User: How does a small helical protein grip a surface where charged and polar side chains are mixed with tyrosine rings and prolines? That is the problem at this site on 7,8-dihydroneopterin aldolase from Bacteroidales.

Target: MKTAIHIGSMRFYAYHGVLPQEQKAGNYFRVEVTLYTDFSRALTSDSLDDTVNYADIYQVIADEMAHPSQLLEHVAGRIITALTHQFPSITGGKIIVTKEKPPITGDIRDVSVVVEW

Starting minibinder: MTAEERRAAALERIVRTSGDAEEGFEAVLREVRADPDMPREAGSHMVTYVFFQLAGLDAASVELFDRKFDELLEIYEERARAQ

Expert: It has to cover the nonpolar patches while giving partners to the polar groups it shields from water. The starting binder uses mainly its third helix, with help from the first and fourth. All structures and binding outcomes here are computed, not measured. Each candidate is compared with the template, the best design up to that point.

User: The binder's E41, in helix 3, rests against the target's Y13. Does E41L make a better binder?

Expert: No, it is predicted to be poorer, with no reliable placement on the target. Leucine could cover a ring, so the loss suggests that glutamate's reach or charge matters.

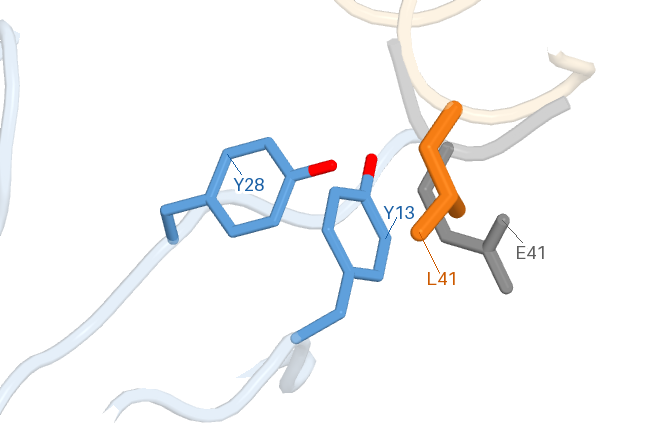
E41L near the target's Y13 and Y28, with the old side chain gray, the new one orange and target residues blue. These views use one predicted model apiece and draw its polar contacts as dashes; the text follows the consensus of the predictions, so the two can differ.

User: Next door, A42 only grazes the target's Y28. Is A42Y better, worse or equivalent?

Expert: Worse, by prediction, and the complex becomes uncertain. A tyrosine ring may be too bulky for the space beside Y28.

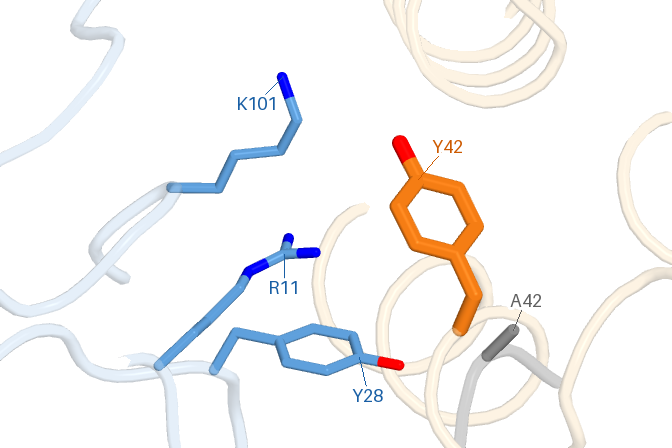
A42Y with the target's R11, Y28 and K101.

User: F52, in helix 3, lies against the target's L19, Q21, E22 and P103. How well does the binder hold after F52L?

Expert: Probably less well, as the prediction finds no convincing bound arrangement. Leucine keeps the hydrophobic character but likely cannot span this patch as a broad, flat ring does.

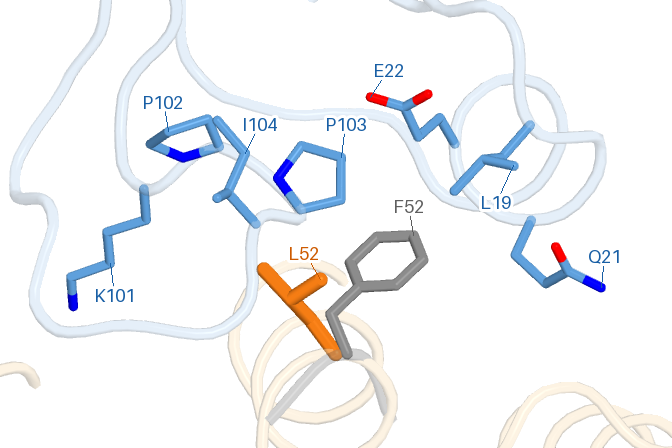
F52L overlaid on the template's pose, with the target's L19, Q21, E22 and P103 among the residues shown.

User: Back at the binder's E41, against the target's Y13, what does E41S do to binding strength?

Expert: Predicted strength decreases, and the docking is again unreliable. Neither a greasy nor a small polar side chain stands in for glutamate, which fits a need for its length, its charge or both.

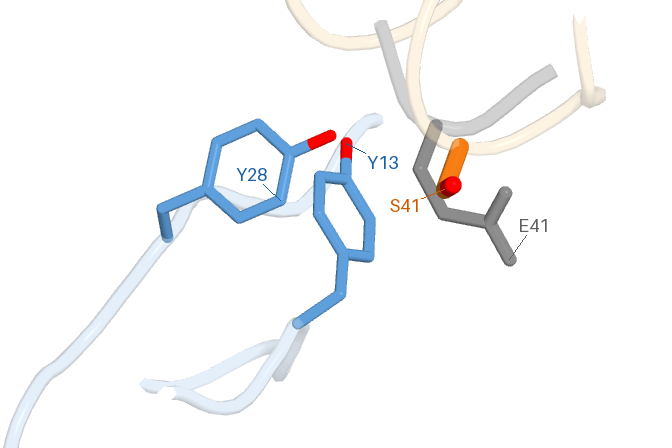
E41S beside the target's Y13 and Y28.

User: In helix 1, E4 forms a salt bridge with the target's R11, while E12 has no lasting contact. Is E4D/E12Y an improvement?

Expert: No, it is modelled as a poorer binder without a dependable pose. The shorter aspartate may struggle to reach R11, but the tyrosine could equally be responsible.

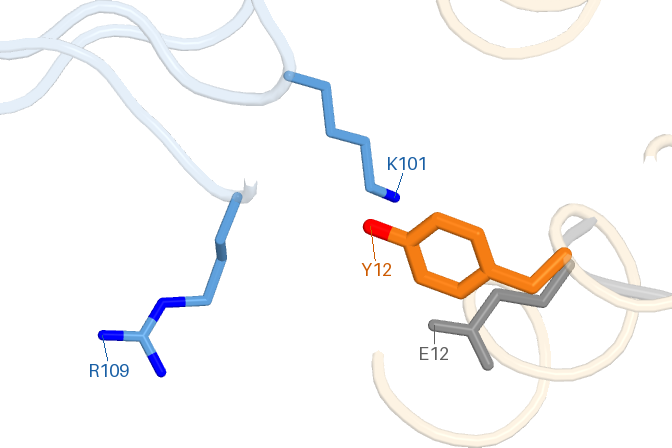
The E12Y replacement of E4D/E12Y, with the target's K101 and R109.

User: Take E4L alone, at that same bridge to the target's R11. Better, worse or equivalent?

Expert: Worse in the prediction, which cannot settle on a complex. Leucine has no charge to offer arginine, so the salt bridge probably helps anchor helix 1.

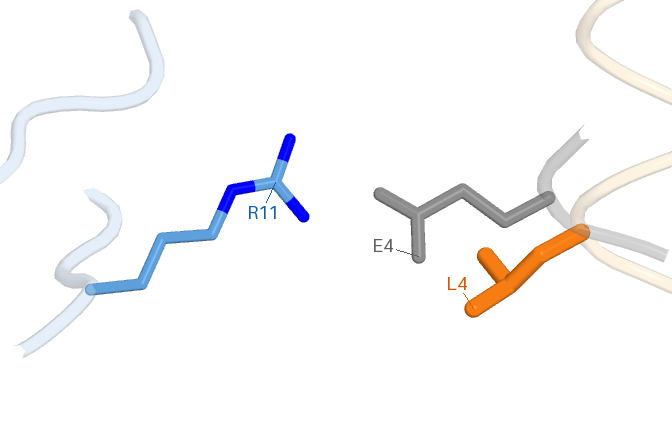
E4L facing the target's R11.

User: D66, in helix 4, pairs with the target's K24. How does binding fare after D66L?

Expert: It is expected to weaken, and no trustworthy pose emerges. This charge pair likely helps position the binder too. The starting design remains the template.

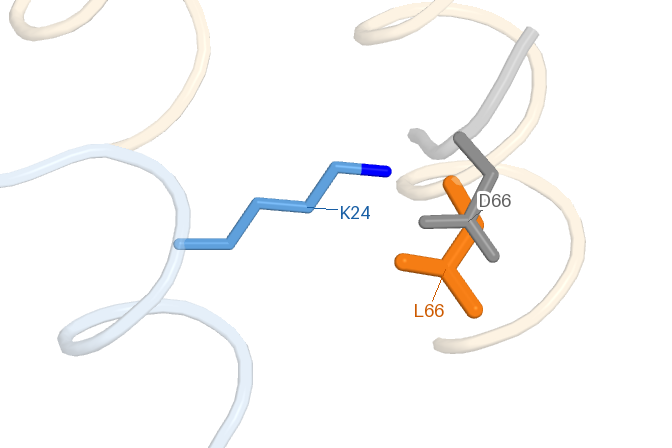
D66L facing the target's K24.

User: F51, in helix 3, leans on the target's Q21. What is the effect of F51T?

Expert: Computed binding strength increases, so this becomes the template. T51 still touches Q21, but other contacts shift. The binder's H45 trades packing on the target's K101 for packing and a backbone hydrogen bond with Y13. The binder's T48 leaves A25 to bond with the backbone of G26, and its Q53 loses a bond to the backbone of I104. The smaller residue may let the helix settle differently.

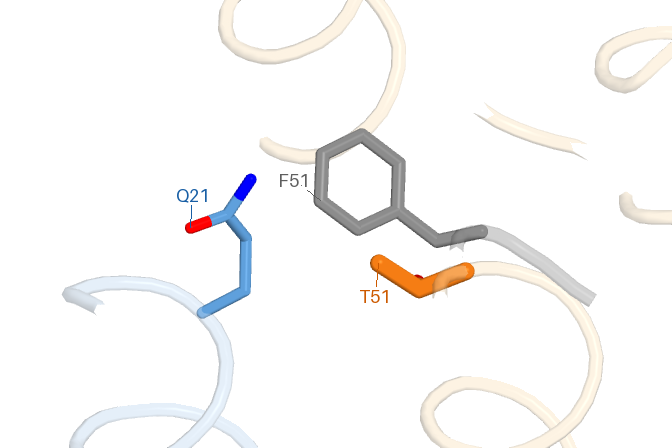
F51T next to the target's Q21.

User: T48 now makes that hydrogen bond to the target's G26. Is T48L a better binder?

Expert: Yes, it is predicted to be better and is carried forward. L48 nestles against the target's Q21, A25 and N27. The binder's S44 now meets A25, and its E41 takes up a backbone hydrogen bond with Y13 as H45 loses contact there. Filling this space probably outweighs the lost bond, since even polar residues offer carbon surfaces to pack against.

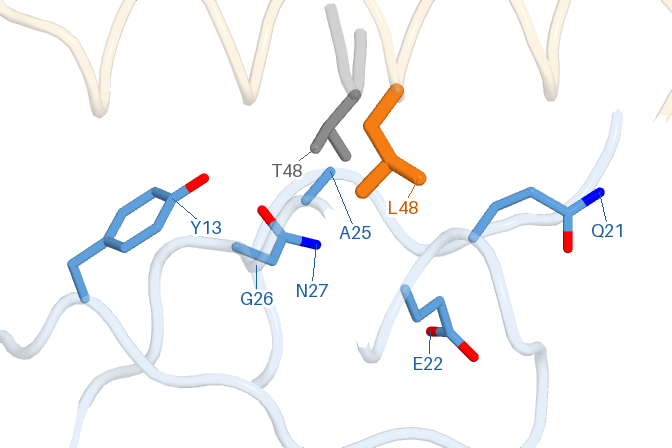
T48L among the target's Y13, Q21, E22, A25, G26 and N27.

User: The binder's A42 still just brushes the target's Y28. How would you rate A42D?

Expert: Equivalent by prediction, so alanine stays. D42 hydrogen-bonds to Y28, but the binder gives up the E41 backbone bond to Y13 and the S44 contact with A25. Gain and losses may cancel.

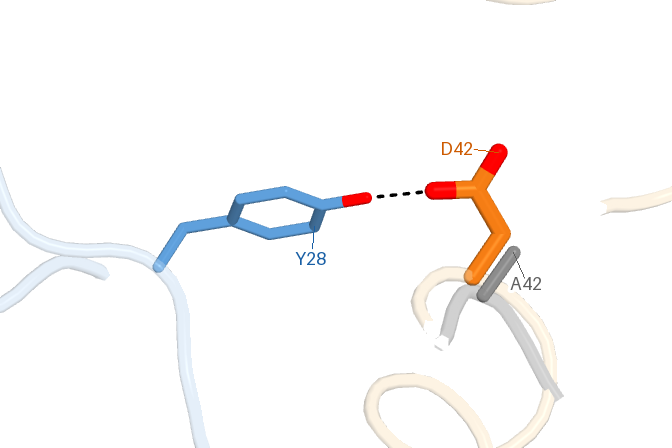
A42D beside the target's Y28.

User: H45, in helix 3, hydrogen-bonds to the target's N27 and rests on Y28 and K101. How well does H45N bind?

Expert: Probably better, according to the modelling, and it becomes the template. N45 keeps the N27 bond and the Y28 contact while adding a hydrogen bond to K101. Farther along, the binder's F52 gains a backbone bond with the target's T105, and Q53 packs there too. A compact amide that both donates and accepts hydrogen bonds seems to suit this polar spot.

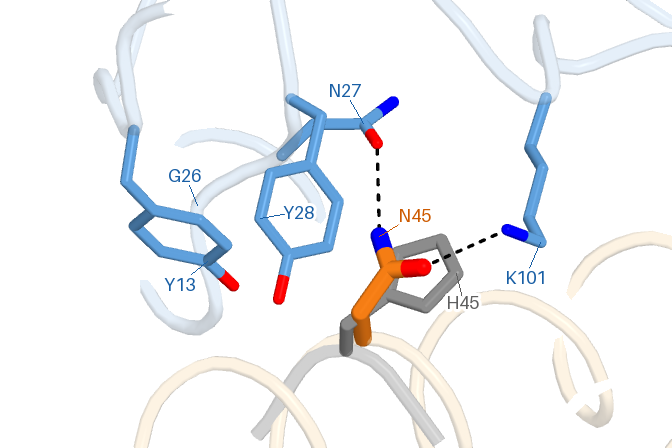
H45N with the target's Y13, G26, N27, Y28 and K101.

User: A8, in helix 1, has no stable contact with the target. What impact does A8E have?

Expert: Predicted binding strength increases, and the replacement is kept. E8 forms a salt bridge with the target's K101. It likely helps by adding a charge pair from a previously idle position.

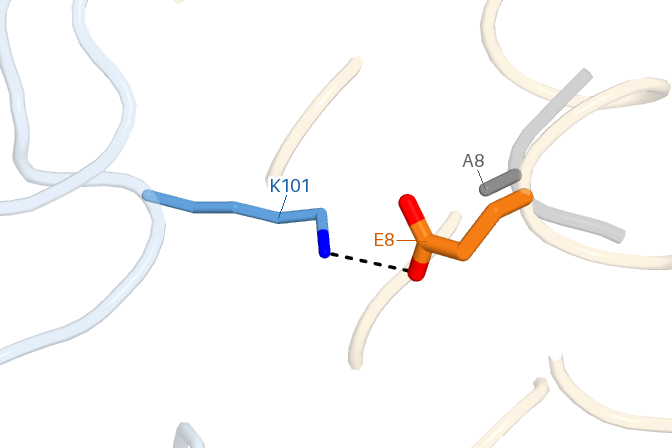
A8E and the target's K101.

User: F52 now covers the target's L19, E22, P102 and P103, with a backbone bond to T105. Does F52N improve on the template?

Expert: No, it is computed to be poorer. N52 keeps the P103 contact and the T105 bond, and gains a hydrogen bond to the backbone of K101, but lets go of L19, E22 and P102. That bond apparently cannot replace a ring lying against prolines.

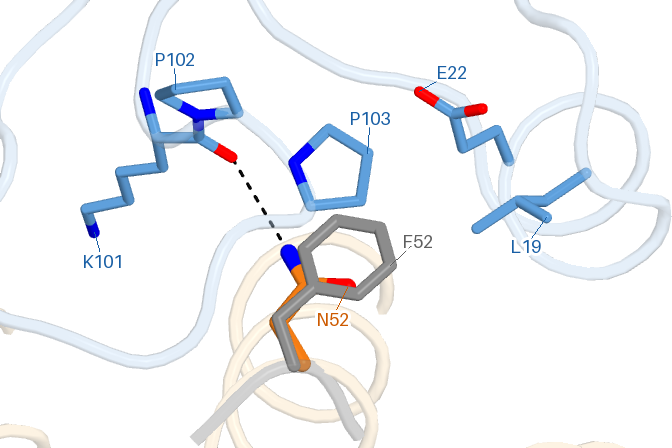
F52N with the target's L19, E22, K101, P102 and P103.

User: T51 packs against the target's Q21, which V62 in helix 4 scarcely reaches. Is T51F/V62E better, worse or equivalent?

Expert: Better, in the prediction, and both replacements enter the template. F51 packs on Q21, and E62 only skims it. The binder's L57 loses the target's L19, and its F65 loses K24 and A25, so the contacts do not explain the gain. This candidate alone cannot show which replacement is responsible.

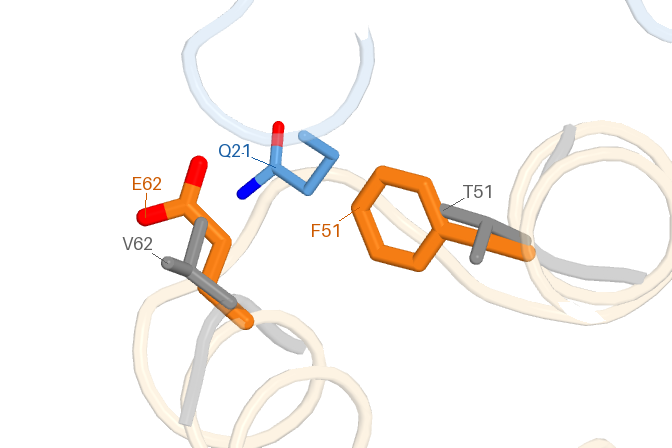
T51F/V62E around the target's Q21.

User: N45 bonds to the target's N27 and K101 and touches Y28. F52 lies on E22, P102 and P103 and has its backbone bond to T105. How well does N45H/F52L bind?

Expert: Probably less well, going by the prediction. H45 bonds to N27 and packs on N27, Y28 and K101, but lacks the K101 hydrogen bond. L52 retains only P103. The binder's L57 regains L19, while L48 loses N27. Earlier single replacements favor both N45 and F52, so either change may contribute.

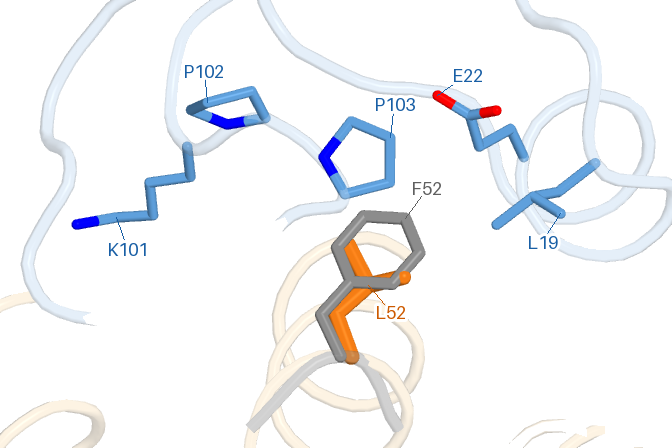
The F52L replacement of N45H/F52L, with the target's L19, E22, K101, P102 and P103.

User: The binder's E62 makes only glancing contact with the target's Q21. What does E62V alone do?

Expert: Predicted strength is essentially unaffected, so E62 stays. Valine hardly touches Q21 either, while the binder's L57 picks up L19 and L48 loses N27. This points to F51 as the source of the gain from T51F/V62E. Since threonine is favored in the starting design, the preference at 51 apparently depends on the other replacements, perhaps the nearby L48.

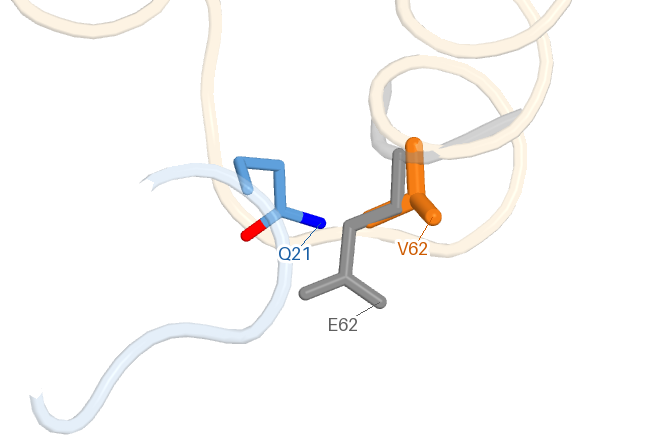
E62V near the target's Q21.

User: F51 sits against the target's Q21. Is F51W a better binder?

Expert: No, the two are predicted to be on par, and phenylalanine stays. W51 reaches L19 as well as Q21, and the binder's L57 meets P103, but L48 loses N27. The larger ring seems to fit without adding a net benefit.

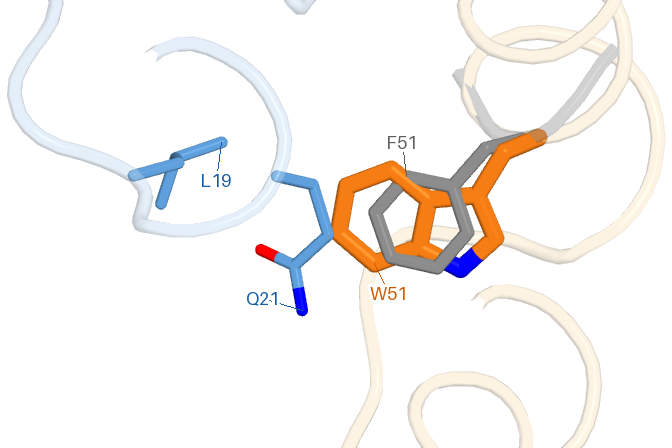
F51W with the target's L19 and Q21.

User: Which design comes out best overall?

Expert: The one carrying A8E/H45N/T48L/V62E, with phenylalanine back at 51. It is predicted to bind far better than the starting design, and its interface is modelled with confidence.

Final binder: MTAEERREAALERIVRTSGDAEEGFEAVLREVRADPDMPREAGSNMVLYVFFQLAGLDAASEELFDRKFDELLEIYEERARAQ

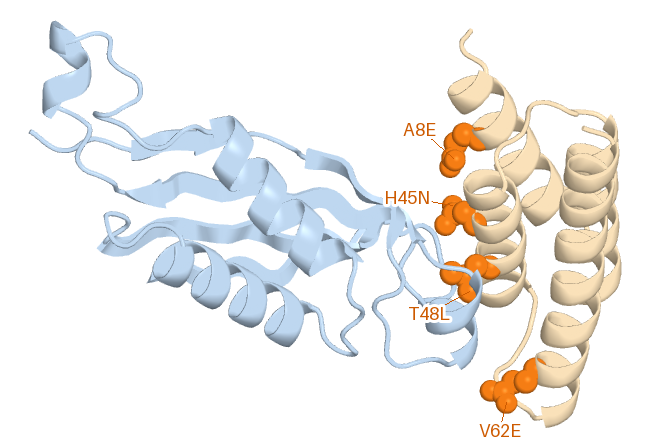
The whole final complex, with the target pale blue, the binder pale orange and side chains that differ from the start as orange spheres.

User: What does this target want from a binder?

Expert: The predictions favor a central helix that matches each patch in turn. On the binder, that means leucine at 48 against the target's Q21, E22, A25 and N27, phenylalanine at 52 on P102 and P103, and asparagine at 45 bonding to N27 and K101. Glutamate is preferred at 41, beside the target's Y13. With these in place, either phenylalanine or tryptophan serves at 51.

Around that helix, they favor acidic residues facing the target's positive charges: E4 with R11, E8 with K101 and D66 with K24. The binder's Y49, Q53, F65 and F69 also contact the target, though no candidate tests them, and position 62 accepts valine or glutamate.

They disfavor leucine in place of the acids at 4, 41 and 66, serine at 41, and leucine or asparagine at 52. Tyrosine at 42 is also unfavorable, at least in the starting design. An extra hydrogen bond brings no predicted advantage at 42 or 52, where it comes at the cost of existing contacts.